Biochemist: The target is the flagellar secretion chaperone FliS from Acidobacteriota, possibly just one domain of it: MHNKGAQAYLQTHVQSRTPVELVVMLYDGAIRFLGQARDAMASGDLVVKRHALSRGLAIVQELQHMLNMEAGGEVAQRLDGLYTYVLGRCYEANVQRDTKGLEEAIRLLTPLRDAWASVAATPTTPGA

The starting binder is a nanobody: EVQLVESGGGVVQPGGSLRLSCAASGFGIDIHLLYWYRQAAGIERELIASITLSGRTDYVDSVKGRFTISRDNSENTMYLQMNSLRAEDTGLYYCAADNELSEDDKDYWGQGTLVTVSS

A model of the two together, with the target as the first chain:
């Protein structure tokens, strides 16, 4: 019944999918760099803050670009909105020199990181 | 044991083509921003092309439409296809990789491969 479009979609989607383990590594990196930016901002270390923030934001942007909006439906749309919100909060934190936006970004990304890590730990063979 | 090794350089006539390869060993490139740089005699090394882990590319104006950067994570290798080569493209070509997850600002660099475009 839904074989014609669904099979073509699944084959294309499987070929273009990013491994879940890579996604977890990117979340860990983003969270770590945003934390470093938060700490550097609080201590006035502008060189470290600029570097860490730039690296953390680049990772969030890559996560956003990896979204499969055609295949991912509502989940991809929610993640896209979340990444856009995180980027905006980090930009505001940098302009205002206030760590609250960075702290919120980390709070939002952390449970998502844990959810992805749970998926990555799931065996490929169900019920084994 | 972390290495980037360029290959594919050589002597070519104007208008010709070369394909450079950059093979990584000791690390996987799947989480890296990848770059090609070139250095002409007496000039500082210049960034000419980059590719993100998601496949987004960027080029300096002087090579747009002639050069194509690509990556093959399964072969742990990056490529630079160079078409319509000009004398001004002569130089030493380096690949570089920036681990997006590294706390350090240090890029990994190759040794360079020489491209000579001459009649």
């Amino acid at each position: 019944m839904h074989n014609k479009g669904a099979q073509a979609y699944l084959q294309t989607h499987v070929q273009s999918r990013t491994p879940v383990e890579l996604v977890v590594m990117l979340y860990d990196g983003a969270i770590r760099f945003l934390g470093q930016a938060r700490d550097a901002m609080a201590s006035g270390d502008l060189v470290v803050k600029r570097h860490a923030l730039s690296r953390g934001l680049a990772i969030v942007q890559e996560l956003q670009h990896m979204l499969n909006m055609e295949a991912g439906g509502e989940v991809a749309q929610r993640l896209d909105g979340l990444y856009t919100y995180v980027l905006g909060r980090c930009y505001e934190a940098n302009v205002q020199r206030d760590t609250k936006g960075l702290e919120e970004a980390i709070r939002l990304l952390t449970p998502l990181r844990d959810a992805w890590a749970s998926v990555a730990a799931t065996p490929t063979t169900p019920g084994a | 044991e972390v290495q980037l090794v360029e290959s594919g350089g050589g002597v070519v006539q104007p208008g010709g083509s070369l394909r450079l390869s950059c093979a990584a060993s000791g690390f996987g490139i799947d989480i890296h921003l990848l770059y090609w740089y070139r250095q002409a005699a007496g000039i500082e090394r210049e960034l000419i092309a980059s590719i993100t882990l998601s496949g987004r590319t960027d080029y300096v104006d002087s090579v747009k439409g002639r050069f194509t950067i690509s990556r093959d994570n399964s072969e742990n290798t990056m490529y630079l296809q160079m078409n319509s080569l000009r004398a001004e493209d002569t130089g030493l070509y380096y690949c570089a990789a920036d681990n997006e997850l590294s706390e350090d600002d240090k890029d990994y660099w190759g040794q360079g491969t020489l491209v000579t475009v001459s009649s």

What is the site like?

Structural biologist: It is mostly helical. The target's nonpolar L22, M25, L26 and I59 lie among charged R32, R55 and E62, and a loop contributes V14 to R17. Numbering runs sequentially along each chain, with no antibody scheme. All structures and binding effects here are computed, and only experiments could confirm them. Each mutant is compared with the incumbent, the best design so far.

Biochemist: Take E103D, in the binder's CDR3. What does the glutamate touch, and what does shortening it do?

Structural biologist: The starting nanobody cannot be placed reliably, so its contacts are unknown. The mutation gives a predicted gain, and this mutant becomes the incumbent. D103 forms a salt bridge with target R32. The charge is the same, so the shorter side chain probably positions it better.

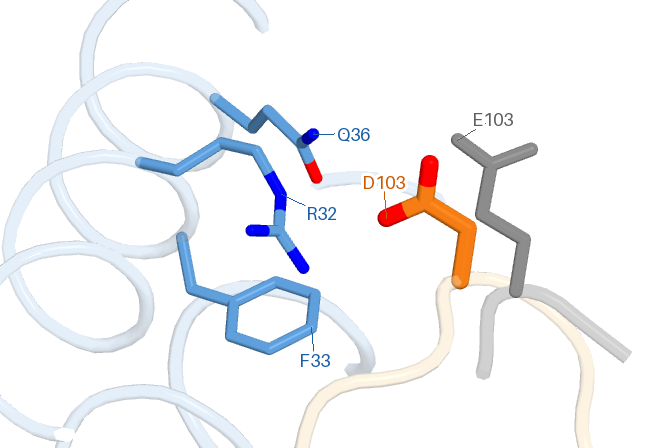
E103D near target R32, F33 and Q36, with the old side chain overlaid in gray, the new one orange and target residues blue. The close-ups each come from a single predicted structure, whose polar contacts are dashed; the description keeps to bonds found in a majority of the models.

Biochemist: In CDR1, F27 grazes target Q15, while D30 lies against target R17, forming a salt bridge and a hydrogen bond to its backbone. What about F27W with D30K?

Structural biologist: That is a large predicted loss, with no dependable binding pose. Lysine would put a positive charge beside the target's arginine, a plausible cause, but the bulkier tryptophan could also contribute.

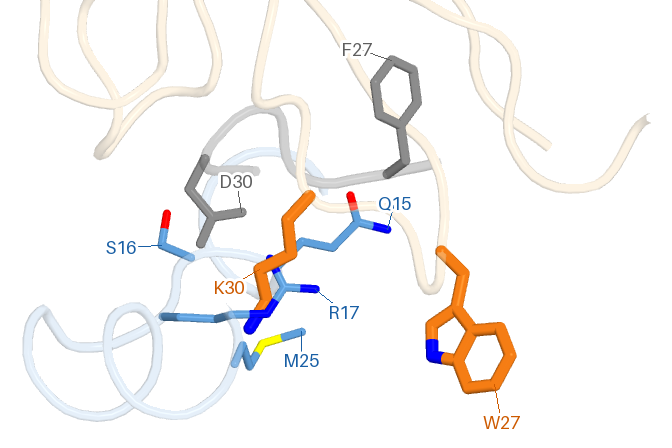
D30K and F27W overlaid near target Q15, S16, R17 and M25.

Biochemist: In CDR3, L101 rests against target M25, L26 and I59, and its backbone hydrogen-bonds to R32. Suppose L101M is paired with F27S, at the position skimming target Q15?

Structural biologist: Predicted binding is sharply reduced, and the nanobody's placement becomes uncertain. Leucine has more contacts to lose, but this pair alone cannot tell us which mutation is responsible.

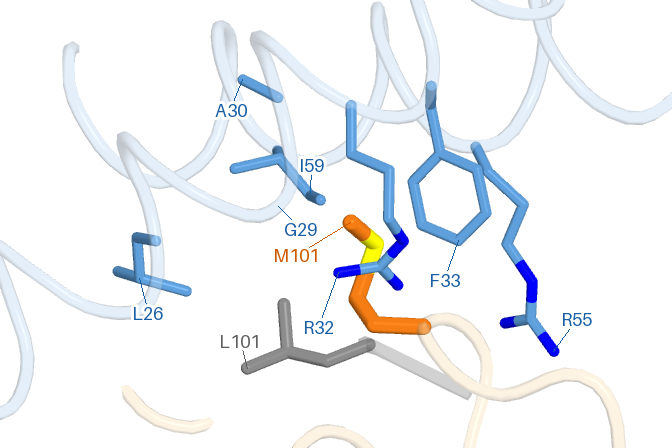
L101M overlaid near target L26, G29, R32, F33 and I59.

Biochemist: G26 in CDR1 only brushes target Q11 and Q15. How does G26K fare?

Structural biologist: It is expected to be a much weaker binder. No reliable pose emerges, so contacts cannot explain it. Perhaps a long, positive side chain is unwelcome near the target loop carrying R17.

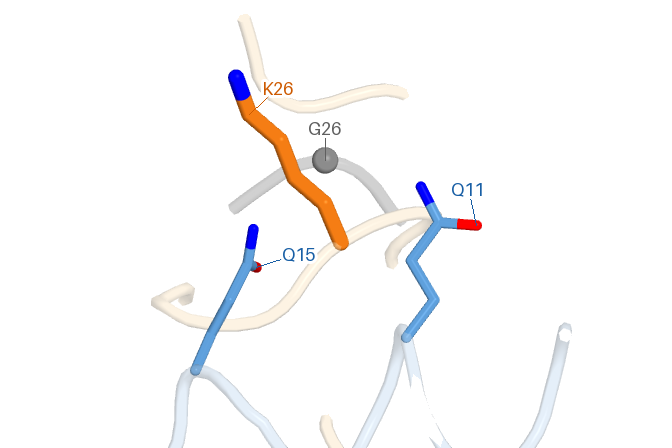
G26K overlaid near target Q11 and Q15.

Biochemist: And L101M by itself, replacing the leucine that meets target M25, L26 and I59?

Structural biologist: The predicted effect is strongly negative, again without a trustworthy pose. Methionine is hydrophobic too, but unbranched and more flexible, so this patch may be selective about shape. L101M could account for the earlier paired loss, leaving the effect of F27S unknown.

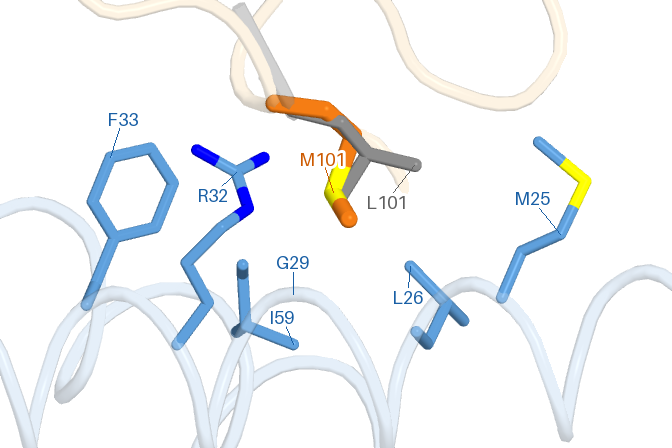
L101M among target M25, L26, G29, R32 and I59.

Biochemist: The backbone of G28 in CDR1 hydrogen-bonds to target Q15, and L53 in CDR2 leans on target L26 and E62. What happens with G28A and L53I?

Structural biologist: The modelled interface improves, and both join E103D in the incumbent. A28 lightly touches target V14, Q15 and R17. I53 meets target L22, and its backbone hydrogen-bonds to E62. Elsewhere, binder I31 settles against target M25, and the backbones of binder N99 and E100 bond to target R55, which loses its salt bridge with binder D98. This suggests a small resettling of all three loops, though neither mutation can be credited alone.

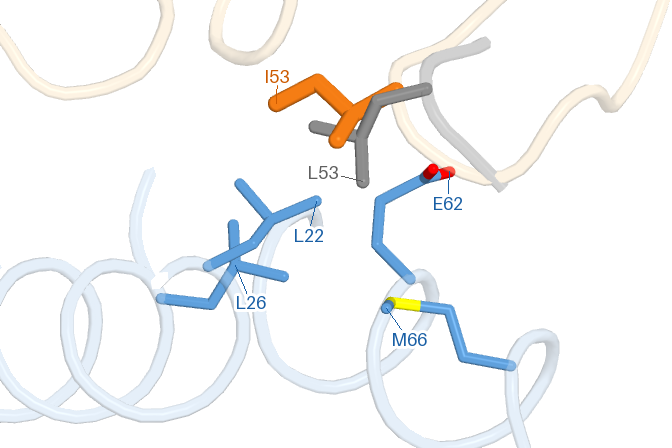
L53I beside target L22, L26, E62 and M66.

Biochemist: Binder D30 now contacts target S16 while keeping its salt bridge and hydrogen bond with R17. What does D30W do?

Structural biologist: The modelled interface deteriorates badly. Tryptophan lies against target R17, L22 and M25, but the aspartate's polar bonds are gone. Binder D98 regains its salt bridge, while binder I53 and N73 lose backbone bonds to target E62 and S16, and binder L101 leaves target L26. Extra nonpolar surface apparently cannot replace a well-placed negative charge.

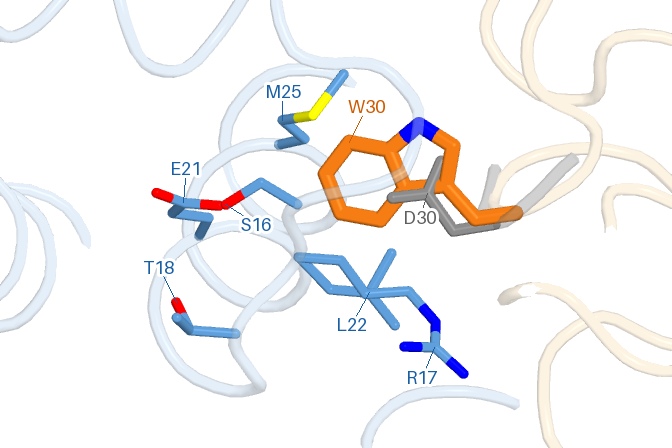
D30W near target S16, R17, L22 and M25.

Biochemist: In CDR3, E100 sits against target I59, with a hydrogen bond from its backbone to R55. How about E100L?

Structural biologist: This is expected to be a much stronger binder, and it becomes the incumbent. L100 nestles against target R55, A58 and I59. Binder I53 adds packing against target E62, and target R55 trades bonds to the backbones of binder N99 and S102 for a salt bridge with D98. Leucine probably suits the nonpolar surface formed by alanine, isoleucine and the arginine's stem, where glutamate would pay for shedding water.

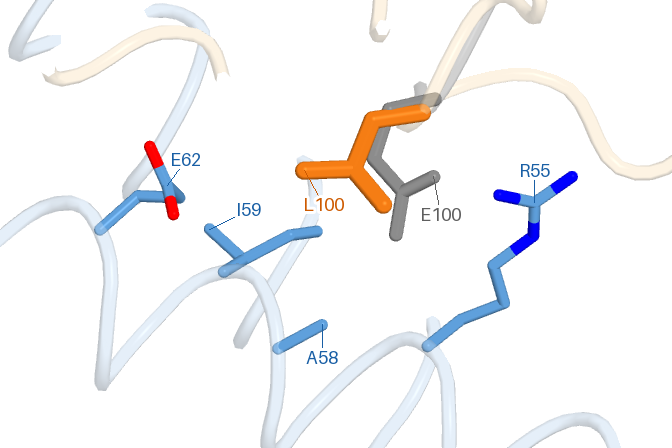
E100L beside target R55, A58, I59 and E62.

Biochemist: With that leucine on target R55, A58 and I59, what follows from L100P?

Structural biologist: A predicted loss. Proline makes a backbone hydrogen bond to target R55 but gives up the leucine's packing. Binder T52 and L101 also lose packing against target E62 and I59, respectively. Binder D30 and I31 pick up target L22, and I31 reaches L26, seemingly without compensating. Proline likely lacks the reach to cover this patch, and may constrain the loop.

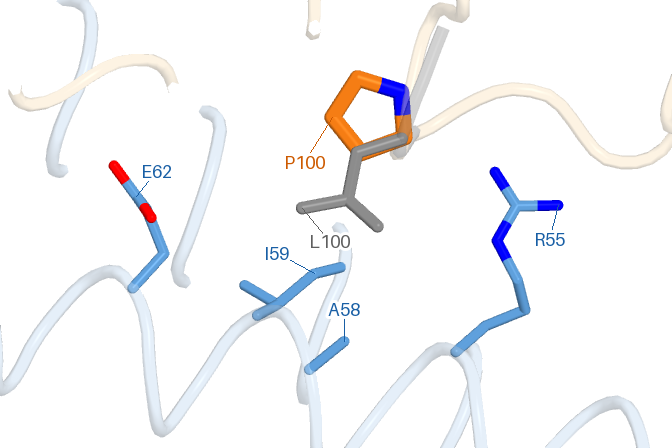
L100P beside target R55, A58, I59 and E62.

Biochemist: Back in CDR1, F27 now just grazes target V14. What is the effect of F27Y?

Structural biologist: Predicted binding is essentially unchanged, so the incumbent stays. Tyrosine makes the same glancing contact, and its hydroxyl appears to find no partner on the target.

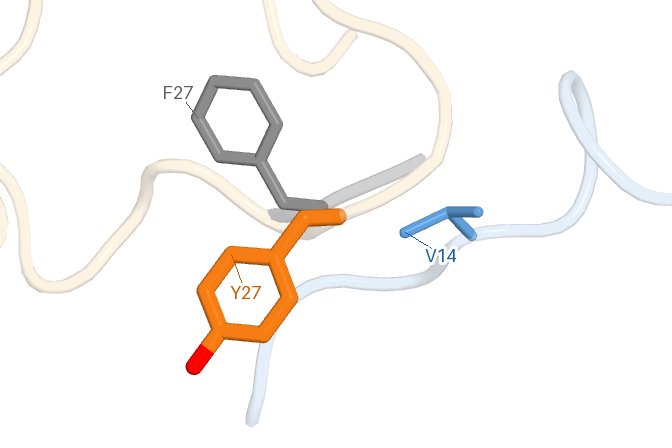
F27Y near target V14.

Biochemist: And F27H, at that same light contact with target V14?

Structural biologist: The predicted effect is about neutral, and F27 is retained. Histidine also skims target V14. This position seems peripheral enough to accept a smaller, more polar ring.

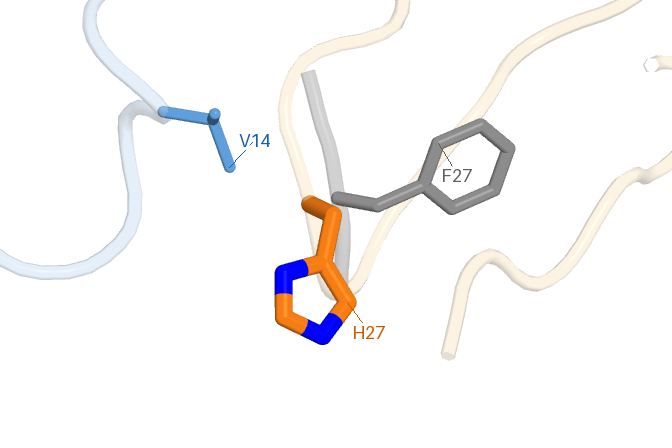
F27H near target V14.

Biochemist: Binder G26 now brushes target V14, while L101 contacts target M25 and I59 and keeps its backbone bond to R32. What about G26P with L101I?

Structural biologist: There is no clear predicted gain or loss, and neither is kept. P26 still brushes target V14, and I101 preserves the leucine's contacts while adding target L26 and G29. Binder I31 shifts from target M25 to L26, framework N76 reaches target V14, and the binder's N99 backbone bonds to target R55. However, binder I53 and L100 lose packing against target E62 and A58. These changes may cancel. Unless the mutations mask each other, position 26 does not require glycine, and 101 accepts another branched aliphatic residue.

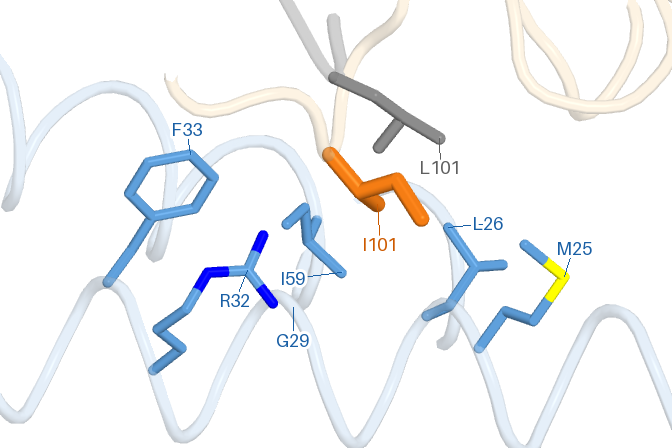
L101I among target M25, L26, G29, R32 and I59.

Biochemist: T52 in CDR2 touches target E62 and hydrogen-bonds to it. How does T52R compare?

Structural biologist: The modelled interface is about as good as before, so T52 stays. Arginine lies against target E62 and forms a salt bridge. The cost of desolvating and ordering a long side chain may offset that attraction.

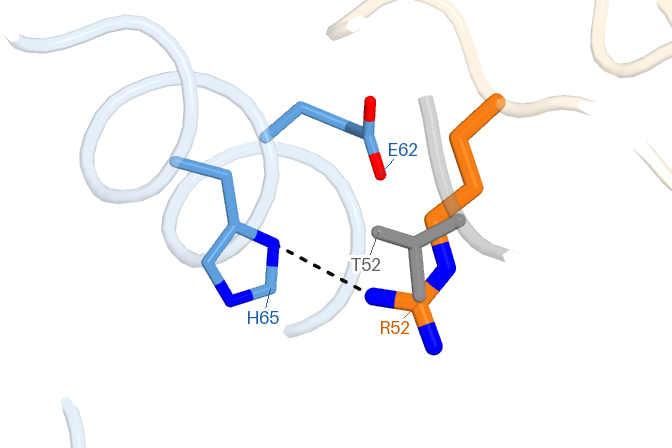
T52R beside target E62 and H65.

Biochemist: Nearby, binder S54 hydrogen-bonds to target E62 through both backbone and side chain, and rests on H65. L101 still meets target M25, I59 and R32. What do S54G and L101F do together?

Structural biologist: Predicted binding is greatly reduced. G54 retains only the backbone bond, while F101 keeps the leucine's contacts and adds target L26 and G29. Binder I31 gains target R17, and the backbones of binder N99 and D104 bond to target R55, but binder T52 and L100 lose packing against target E62 and A58. The missing hydroxyl, crowding by the ring, or both could be responsible. Added contacts need not mean a better fit.

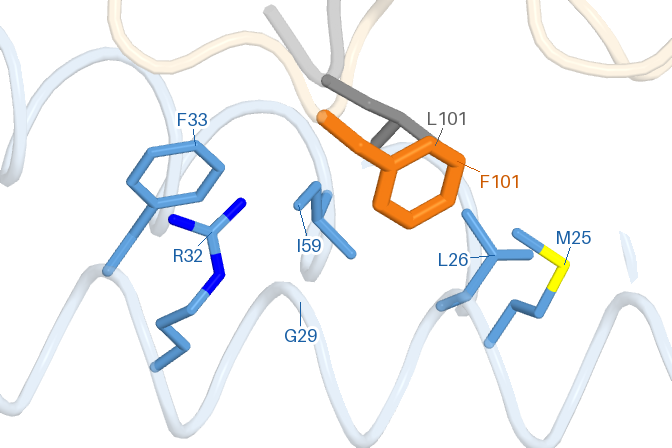
L101F among target M25, L26, G29, R32 and I59.

Biochemist: S102 in CDR3 makes only marginal contact with target F33 and R55. What about S102D?

Structural biologist: Predicted binding is about unchanged, and the incumbent stands. Aspartate remains just as marginal, and binder D103 loses a hydrogen bond to target Q36. The added charge forms no salt bridge, which may be why it offers no advantage.

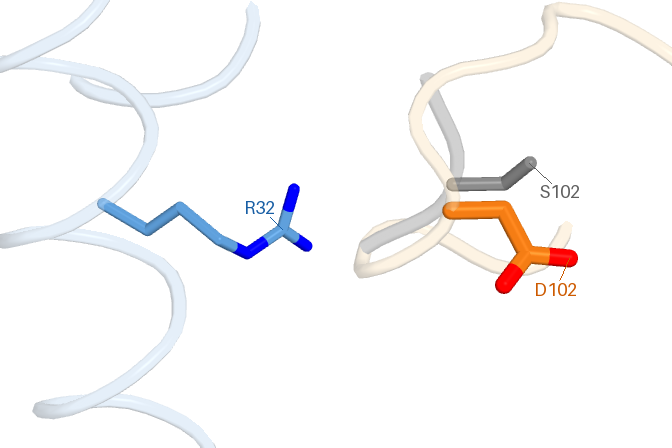
S102D near target R32.

Biochemist: Which design ranks best overall?

Structural biologist: The one carrying G28A, L53I, E100L and E103D. It has a confidently modelled interface and a large predicted gain over the start. Its sequence is: EVQLVESGGGVVQPGGSLRLSCAASGFAIDIHLLYWYRQAAGIERELIASITISGRTDYVDSVKGRFTISRDNSENTMYLQMNSLRAEDTGLYYCAADNLLSDDDKDYWGQGTLVTVSS

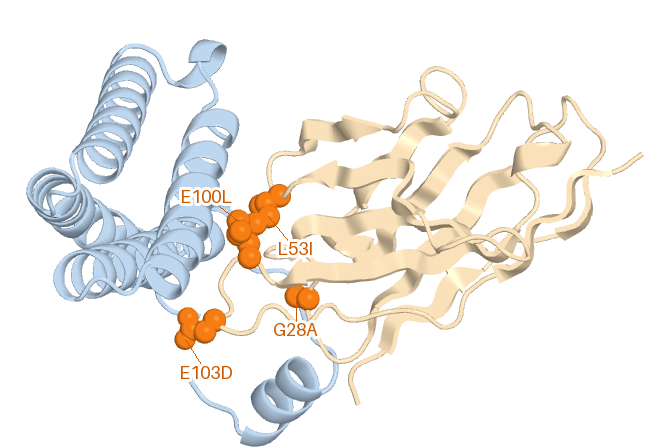
The whole final complex, with the target pale blue, the binder pale orange and side chains that differ from the start as orange spheres.

Biochemist: So what does this target want from a binder?

Structural biologist: The predictions favor branched hydrophobic residues surrounded by well-placed acids. Binder L100 and L101 cover the target's M25, A58 and I59, with binder I31 also on M25. Around them, binder D30 pairs with target R17, D103 with target R32, and D98 and D105 with target R55. In CDR2, T52, I53 and S54 hydrogen-bond to target E62 through side chains or backbone, while R56 engages target H65. The backbone of framework N73 bonds to target S16.

The binder has some latitude for tyrosine or histidine at 27, arginine at 52 and aspartate at 102. The predictions argue against lysine at 26, replacing the acid at 30, glutamate or proline at 100, methionine at 101, the longer acid at 103, and combining glycine at 54 with phenylalanine at 101.